Shaping a nanobody against a bacterial DUF4440 protein

The target is a bacterial protein containing a DUF4440 domain, and the sequence used here may cover just one domain of it. The site of interest spans several strands, part of a helix and the neighboring loops. The binder is a nanobody, a single antibody domain with three variable loops, CDR1, CDR2 and CDR3.

Target sequence: MEAIRAAMDHLIDRATNYDIDALQSIYHDDFHTTLVAPDSTVTTFNKQEFIEHFRKQADAGKHQLNTWAEWHDFHILGDTGVSVLTRKHSGMNNQEMKLLCNIEWRFEDGRWQVLREAIFMQPLDS

Starting nanobody: EVQLVESGGRLVRTGGSLRLSCAASGRISSTFLMGWFRQAPGKEREVVAAINRNGDETWHADFVKGRFTISRDNAKNTVYLQMNSLKPEDTAVYYCAAFLDFWGLILPPYWGQGTQVTVSS

Co-folded model of the target and the binder:
């Protein structure tokens, strides 16, 4: 199994179970994520903001997030990697969405860490 | 362009009832929820209730504890918030919104201009 695939599977497992300590280790300290809504509205979060969101959801007693993933591509070049996948998200009111994720990885401190993430949100029945 | 116009906010006594209306116009993606937020003086805006496009699934914040009910009339493209058993702490500007929920993050919504609800003791 490719190292990036294993790192991504680990991220999905820990994030969907709100493992805040694991997320602190997986995300690079310089991490930024960009969320693109279906109307092209863009929202950006740094590492602290993104992980704090997960902590708030865990404190609210939310159930496990959707673990579904469909892989499209992954690639490693030296100490950098890219993974492209689609995820599913169930939000307030059981509204389901697909998330097209482009994830940039960096190998640093003996492990693969997520440096950047771009997430394009799509309606399930687009 | 999306436009959301609230109406119905006014002064009511503690224990009273009030119904807010939100008329929506323009193109709103079917992925958006419609809902109500409120903002009391000196506080952050908070979600009160949400309803999906079809009107068959709703969500209500715990602090309204069955006192508030969201509904919609798709023929009129209008969303309602029925507010019963009102308390002074419900005093706020109430905003209609069309928004997305991304794992609890409320992504930038379309906002109405707000309607003031004041609950007197």
């Amino acid at each position: 199994m490719e190292a990036i695939r294993a790192a991504m599977d680990h991220l999905i497992d820990r994030a969907t179970n709100y493992d805040i300590d694991a997320l602190q280790s997986i995300y690079h300290d310089d991490f930024h994520t960009t969320l693109v809504a279906p109307d092209s509205t863009v929202t950006t979060f740094n590492k602290q903001e993104f992980i704090e969101h997960f902590r708030k959801q865990a404190d609210a007693g939310k159930h496990q997030l959707n673990t579904w993933a469909e892989w499209h591509d992954f690639h490693i070049l030296g100490d950098t990697g890219v993974s492209v996948l689609t995820r599913k998200h169930s939000g307030m009111n059981n509204q389901e969405m697909k998330l097209l994720c482009n994830i940039e990885w960096r190998f640093e401190d003996g492990r693969w860490q997520v440096l950047r993430e771009a997430i394009f949100m799509q309606p399930l029945d687009s | 362009e999306v436009q959301l116009v609230e109406s119905g906010g006014r002064l009511v006594r503690t224990g009273g009832s009030l119904r807010l209306s939100c008329a929506a116009s323009g193109r709103i993606s079917s992925t958006f929820l419609m809902g109500w937020f409120r903002q009391a003086p000196g506080k952050e805006r908070e979600v009160v209730a949400a309803i999906n496009r079809n009107g068959d699934e709703t969500w209500h914040a715990d602090f309204v504890k069955g006192r508030f009910t969201i509904s919609r009339d798709n023929a009129k493209n209008t969303v309602y918030l029925q507010m019963n058993s009102l308390k002074p702490e419900d005093t706020a500007v109430y905003y209609c919104a069309a928004f997305l929920d991304f794992w609890g993050l409320i992504l930038p919504p379309y906002w109405g201009q707000g309607t003031q609800v004041t609950v007197s003791s």

Residues are numbered sequentially along each chain, without an antibody numbering scheme. All structures and outcomes come from a model that predicts and scores the interface, and none is confirmed by experiment. Each round mutates the baseline, meaning the best nanobody so far.

Round 1. T31→S/E57→N, in CDR1 and CDR2, is computed to be neutral. The first mutation removes a methyl group while keeping a hydroxyl, and the second replaces an acid with a shorter, uncharged amide. Neither the starting nanobody nor this variant can be placed reliably on the target, so there are no contacts to compare. The starting design remains the baseline.

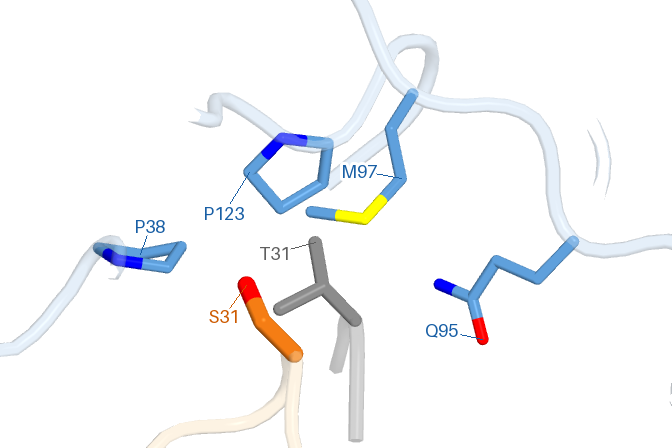
The binder mutation T31→S, with the old side chain in gray, the new one in orange and target residues P38, Q95, M97 and P123 in blue. Throughout, dashed lines are the polar contacts of just the one model drawn; the text follows the consensus of the predictions, so the two can differ.

Round 2. G55→D, in CDR2, is predicted to boost binding and is carried forward. The nanobody now takes up a defined position on the target, yet D55 itself makes no consistent contact there, so direct contacts do not explain the gain. Glycine is unusually flexible, and one possibility is that replacing it narrows the range of shapes the loop can adopt.

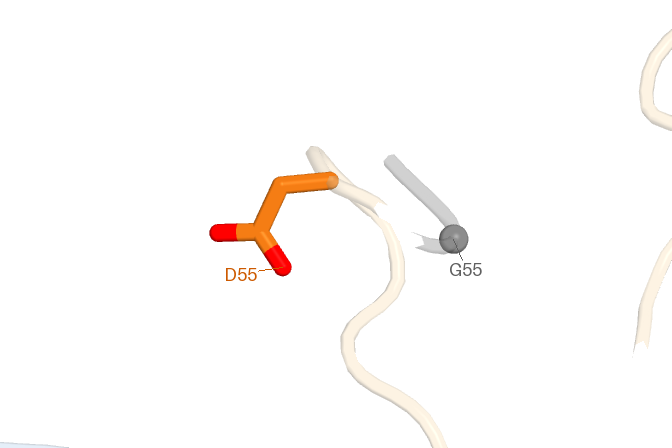
The binder mutation G55→D in the superimposed designs, with no target residue near enough to draw.

Round 3. F102→M/G104→H, both in CDR3, is far inferior by the score. In the baseline, binder F102 rests on a hydrophobic patch formed by target strand residues L35, L99, I119 and M121, while binder G104 only grazes H53 and Q57 on the target helix. The variant has no reliable placement and is dropped. Flexible methionine may cover the patch less well than a flat ring, or histidine may not fit where glycine does, but the pair cannot separate these explanations.

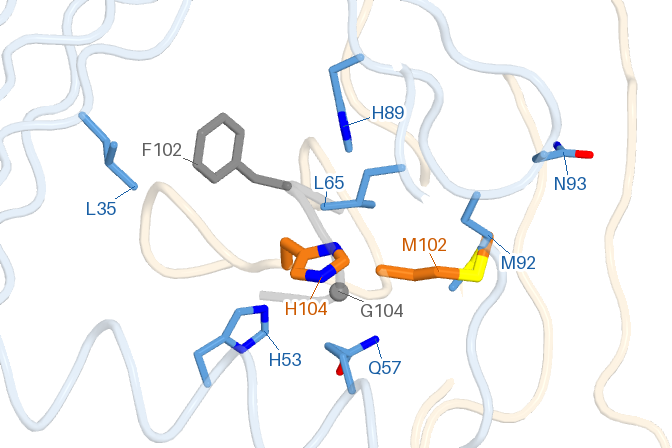
F102→M/G104→H in the superimposed binders, with target residues L35, H53, Q57, L65, H89, M92 and N93.

Round 4. The CDR3 pair L100→V/P109→S is computed to be favorable, and both mutations enter the baseline. Binder L100 lies against target A37, whereas the smaller V100 meets target M97. Binder P109 has no lasting contact, but S109 hydrogen bonds to target D39 and T41. Elsewhere, binder F32 gains contact with target P38, and binder L107 with target T43. Serine plausibly suits this polar edge because it can donate hydrogen bonds, which proline cannot, although the valine may matter just as much.

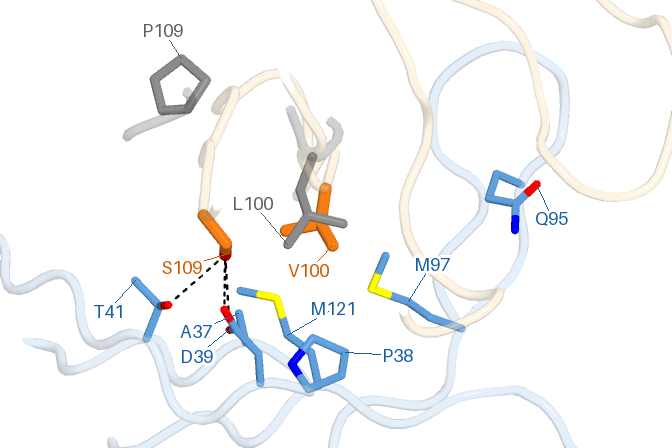
The binder mutations L100→V/P109→S among target residues A37, P38, D39, T41, Q95, M97 and M121.

Round 5. D101→Q, in CDR3, is predicted to be harmless but no improvement, so the baseline keeps D101. The aspartate sits against target G91 and M92, hydrogen bonds to the M92 backbone and uses its own backbone to bond to target H89. Glutamine still touches M92 but makes its backbone bond to target Q95. Nearby contacts also shift: binder N52 and D55 gain bonds to target N94, while N52 loses its bond to target N93 and binder W59 leaves M92. These trades appear to cancel, suggesting that a negative charge at position 101 is not essential.

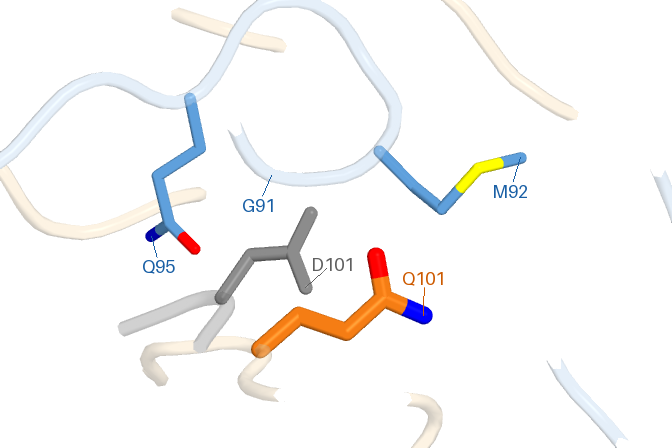
The binder mutation D101→Q beside target residues G91, M92 and Q95.

Round 6. N54→R/W103→Q, in CDR2 and CDR3, is superior by the score and becomes the baseline. Binder W103 lies against target F54, L65 and H89 and hydrogen bonds to H53 and H89. The smaller Q103 retains the contacts with L65 and H89, including the backbone bond to H89. Binder position 54 stays peripheral, brushing target Q95 before and D125 after. A backbone bond to Q95 passes from binder S30 to T31, binder A50 gains one to target N93, and binder N52 switches from N93 to the backbone of target N94. Since position 103 loses contacts, the benefit may lie in how the loops settle together, and neither mutation can take sole credit.

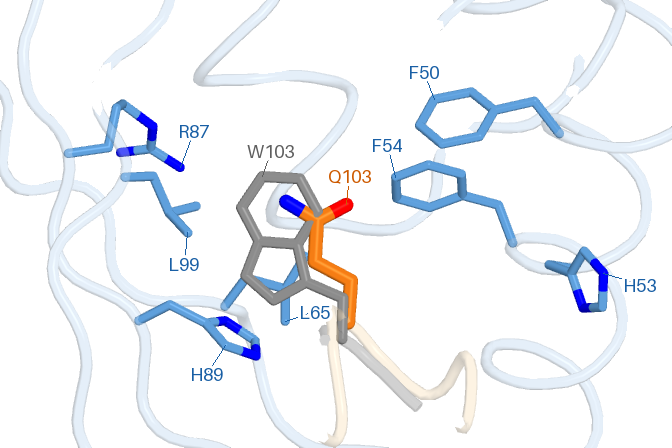
The binder mutation W103→Q with target residues F50, H53, F54, L65, R87, H89 and L99.

Round 7. In CDR1, S30→L/F32→P is predicted to diminish binding. Binder F32 covers target A37, P38 and D39, whereas P32 only skims target Q95. Binder L30 reaches P38 and D39, which S30 does not, and binder E57 gains contact with target N94. However, binder T31 loses its hold on P38 and Q95, and binder L33 leaves target N93. The leucine seems not to make up for the missing ring, and proline may also distort the loop. Neither mutation is kept.

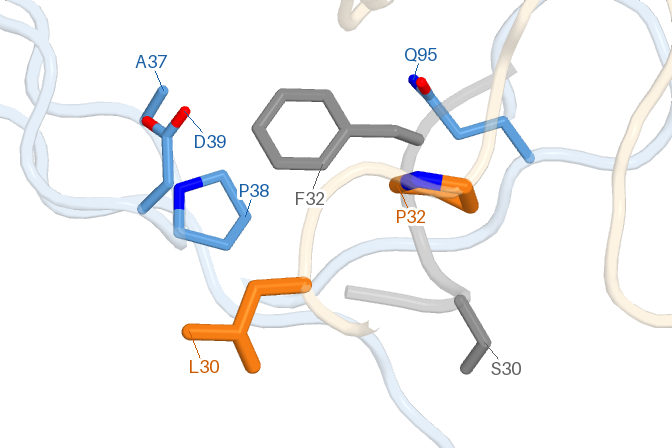
The binder mutations S30→L/F32→P near target residues A37, P38, D39 and Q95.

Round 8. E57→N/L105→Q, in CDR2 and CDR3, is predicted to be helpful, and both mutations are carried forward. Binder N57 keeps the contact and backbone bond that E57 makes with target N93. Like the leucine before it, binder Q105 lies against target F45 and H53, but it adds a hydrogen bond to H53. Around it, binder F102 exchanges target F50 for H89, binder Q103 exchanges target L65 for F54, and binder A50 loses its bond to N93. Glutamine's ability to both pack and pair with histidine is a plausible reason for the gain, though L105→Q is not tested alone.

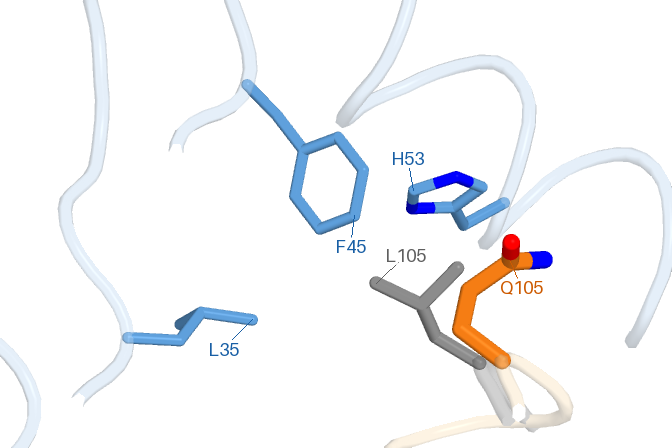
The binder mutation L105→Q next to target residues L35, F45 and H53.

Round 9. F32→D/L33→I, in CDR1, is computed to be strongly unfavorable, leaving the baseline unchanged. These neighbors engage two separate stretches of the target: F32 meets A37, P38 and D39, and L33 meets M92, N93 and Q95. With both mutated, the model no longer finds a dependable arrangement. Aspartate removes the aromatic surface and could be repelled by target D39, while isoleucine branches closer to the backbone than leucine and may fit differently. Either could be responsible.

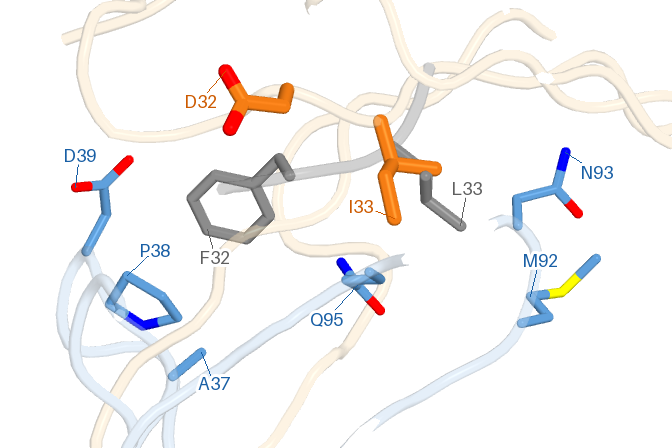
F32→D/L33→I in the superimposed binders, with target residues A37, P38, D39, M92, N93 and Q95.

Round 10. The CDR2 pair A50→G/T58→I is inferior by the score and is set aside. Binder A50 lightly touches target M92 and N93, and G50 makes a backbone hydrogen bond to N93. Binder position 58 only grazes N93 with either side chain, and binder N52 gains packing against the same residue. The contacts therefore do not explain the decline, which shows that an added hydrogen bond need not mean a better design.

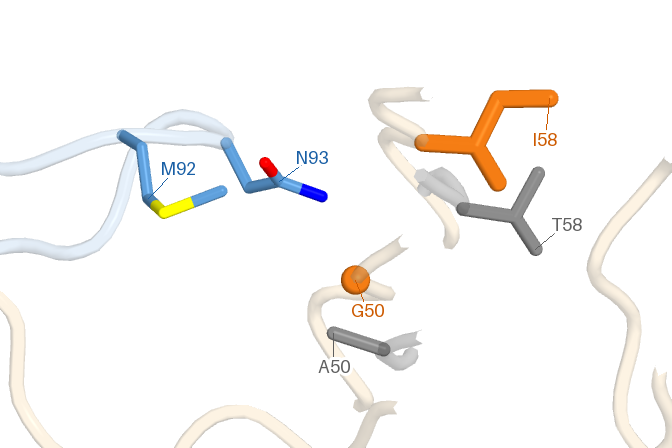
The binder mutations A50→G/T58→I alongside target residues M92 and N93.

Round 11. F99→H/D101→Y, in CDR3, is predicted to diminish binding sharply. In the baseline, both residues bond through their backbones to target Q95, and D101 also fits against target G91 and M92 and bonds to the M92 backbone. The variant cannot be positioned with confidence and is discarded. Because glutamine is tolerated at position 101 in round 5, loss of charge alone is an unlikely cause. Tyrosine may be too bulky, or histidine at 99 may unsettle the loop.

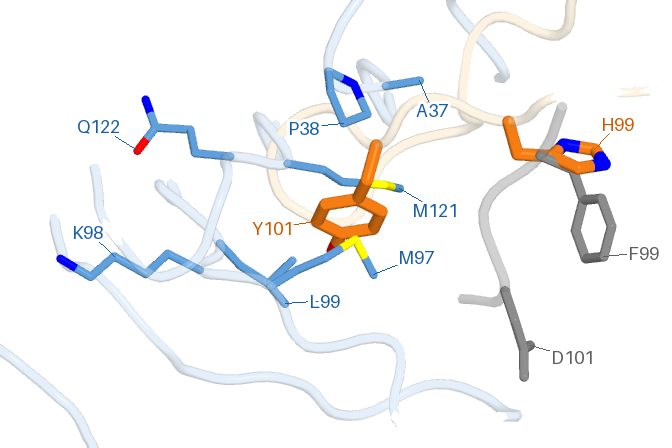
F99→H/D101→Y in the superimposed binders, with target residues A37, P38, M97, K98, L99, M121 and Q122.

Round 12. R54→K/D101→P, in CDR2 and CDR3, is predicted to be very harmful, and the baseline stands. Binder R54 has only glancing contact with target E96, P123 and D125, and lysine preserves its charge. Binder D101 hydrogen bonds to target M92 and Q95, whereas proline restricts the backbone and has neither an amide hydrogen nor a polar side chain. That makes proline the likelier cause, but only by inference, since the mutations come together and yield no trustworthy complex.

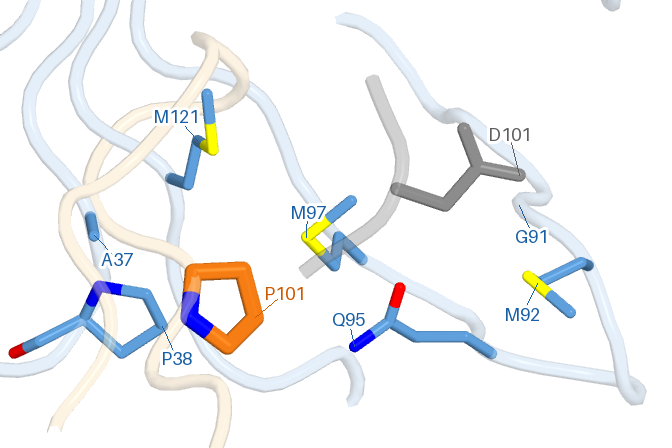
D101→P in the superimposed binders, with target residues A37, P38, G91, M92, Q95, M97 and M121.

Round 13. L33→H/Q103→D, in CDR1 and CDR3, is far inferior by the score and is not retained. Binder L33 normally rests on target M92, N93 and Q95, while binder Q103 touches target F54 and makes backbone bonds to Q57 and H89. No clear binding position survives the change. Histidine may be a poor substitute for leucine's nonpolar surface. Position 103 accommodates both tryptophan and glutamine, but a short, charged aspartate may be costly beside the target's F54 ring.

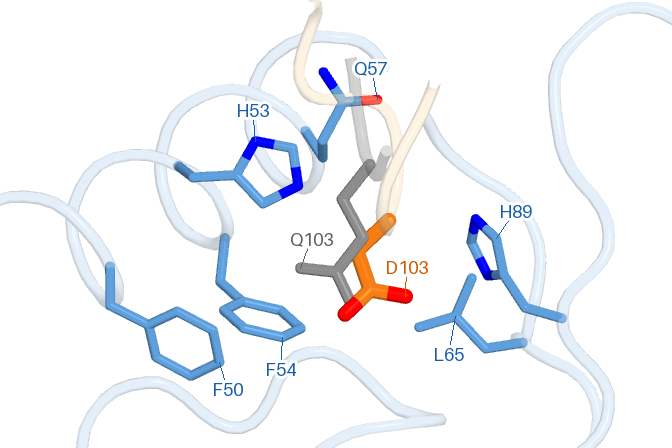
The binder mutation Q103→D with target residues F50, H53, F54, Q57, L65 and H89.

Round 14. I28→Y/T58→Y, in CDR1 and CDR2, is computed to be highly unfavorable, so neither mutation is adopted. Binder I28 has no persistent target contact and T58 only brushes target N93, yet the variant's placement becomes uncertain. The old contacts do not account for so large a loss. A bulky ring at either position might disturb the nanobody's own loops.

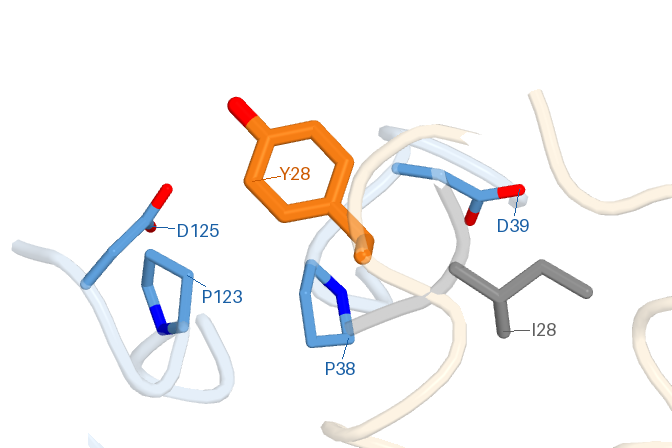
The binder mutation I28→Y with target residues P38, D39, P123 and D125.

Round 15. L107→R/Y110→F, in CDR3, is predicted to diminish binding greatly and is rejected. Binder L107 lies against target T43, and arginine keeps that contact, adds a hydrogen bond to it and reaches target L35. Binder F110 still touches target D39 but lacks tyrosine's hydroxyl and loses the hydrogen bond. The cost may come from that lost bond, from bringing a charge up to hydrophobic L35, or from both.

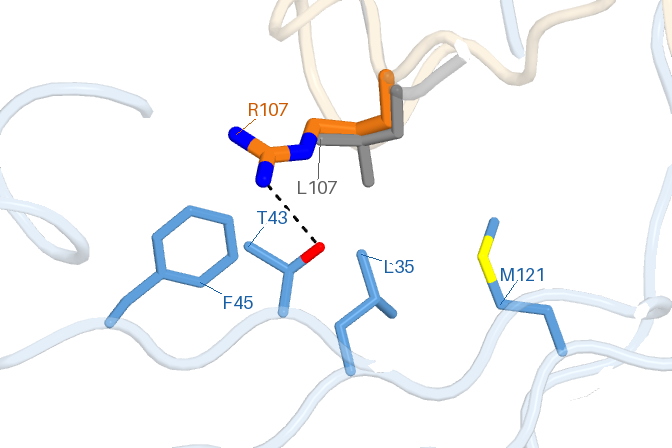
The binder mutation L107→R beside target residues L35, T43, F45 and M121.

The best design overall is the baseline from round 8, which carries N54→R/G55→D/E57→N/L100→V/W103→Q/L105→Q/P109→S. It is far superior to the start by the score, and its predicted interface is moderately confident.

Final nanobody: EVQLVESGGRLVRTGGSLRLSCAASGRISSTFLMGWFRQAPGKEREVVAAINRRDDNTWHADFVKGRFTISRDNAKNTVYLQMNSLKPEDTAVYYCAAFVDFQGQILPSYWGQGTQVTVSS

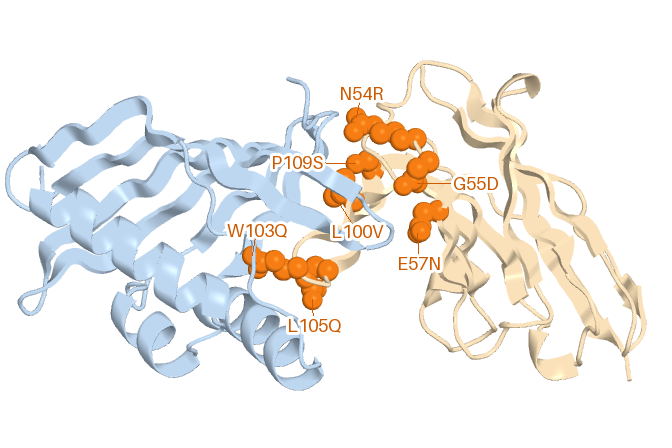
The whole final complex, with the target in pale blue, the binder in pale orange and the side chains that differ from the start as orange spheres.

Against this target, the predictions favor a CDR3 that combines hydrophobic packing with polar neighbors. Binder F102 sets an aromatic ring on target L35, H89, L99 and M121, and the compact V100 meets target Q95, M97 and M121. Between them, position 101 accepts aspartate or glutamine beside target M92. Uncharged glutamines at binder positions 103 and 105 suit the region around target H53 and F54. Farther along, the favored design has nonpolar L107 on target T43 and hydroxyl-bearing S109 and Y110 bonded to target T41 and D39, respectively.

In CDR1, the predictions favor aromatic F32 over target A37 to D39 and leucine at 33 against target M92, N93 and Q95. The backbones of binder T31, F99 and D101 all bond to Q95. In CDR2, the small polar residues N52, D55 and N57 form hydrogen bonds with the target's N93 and N94 loop, while binder W59 rests on M92.

The changes to avoid, by these predictions, are proline at binder position 32 or 101, a new charge at 32, 103 or 107, and tyrosine at 28, 58 or 101. Variants that replace L33, F99, F102, G104 or Y110 also fare poorly, as does A50→G/T58→I. All of these warnings come from paired mutations, so each is firmer for the pair than for either residue alone.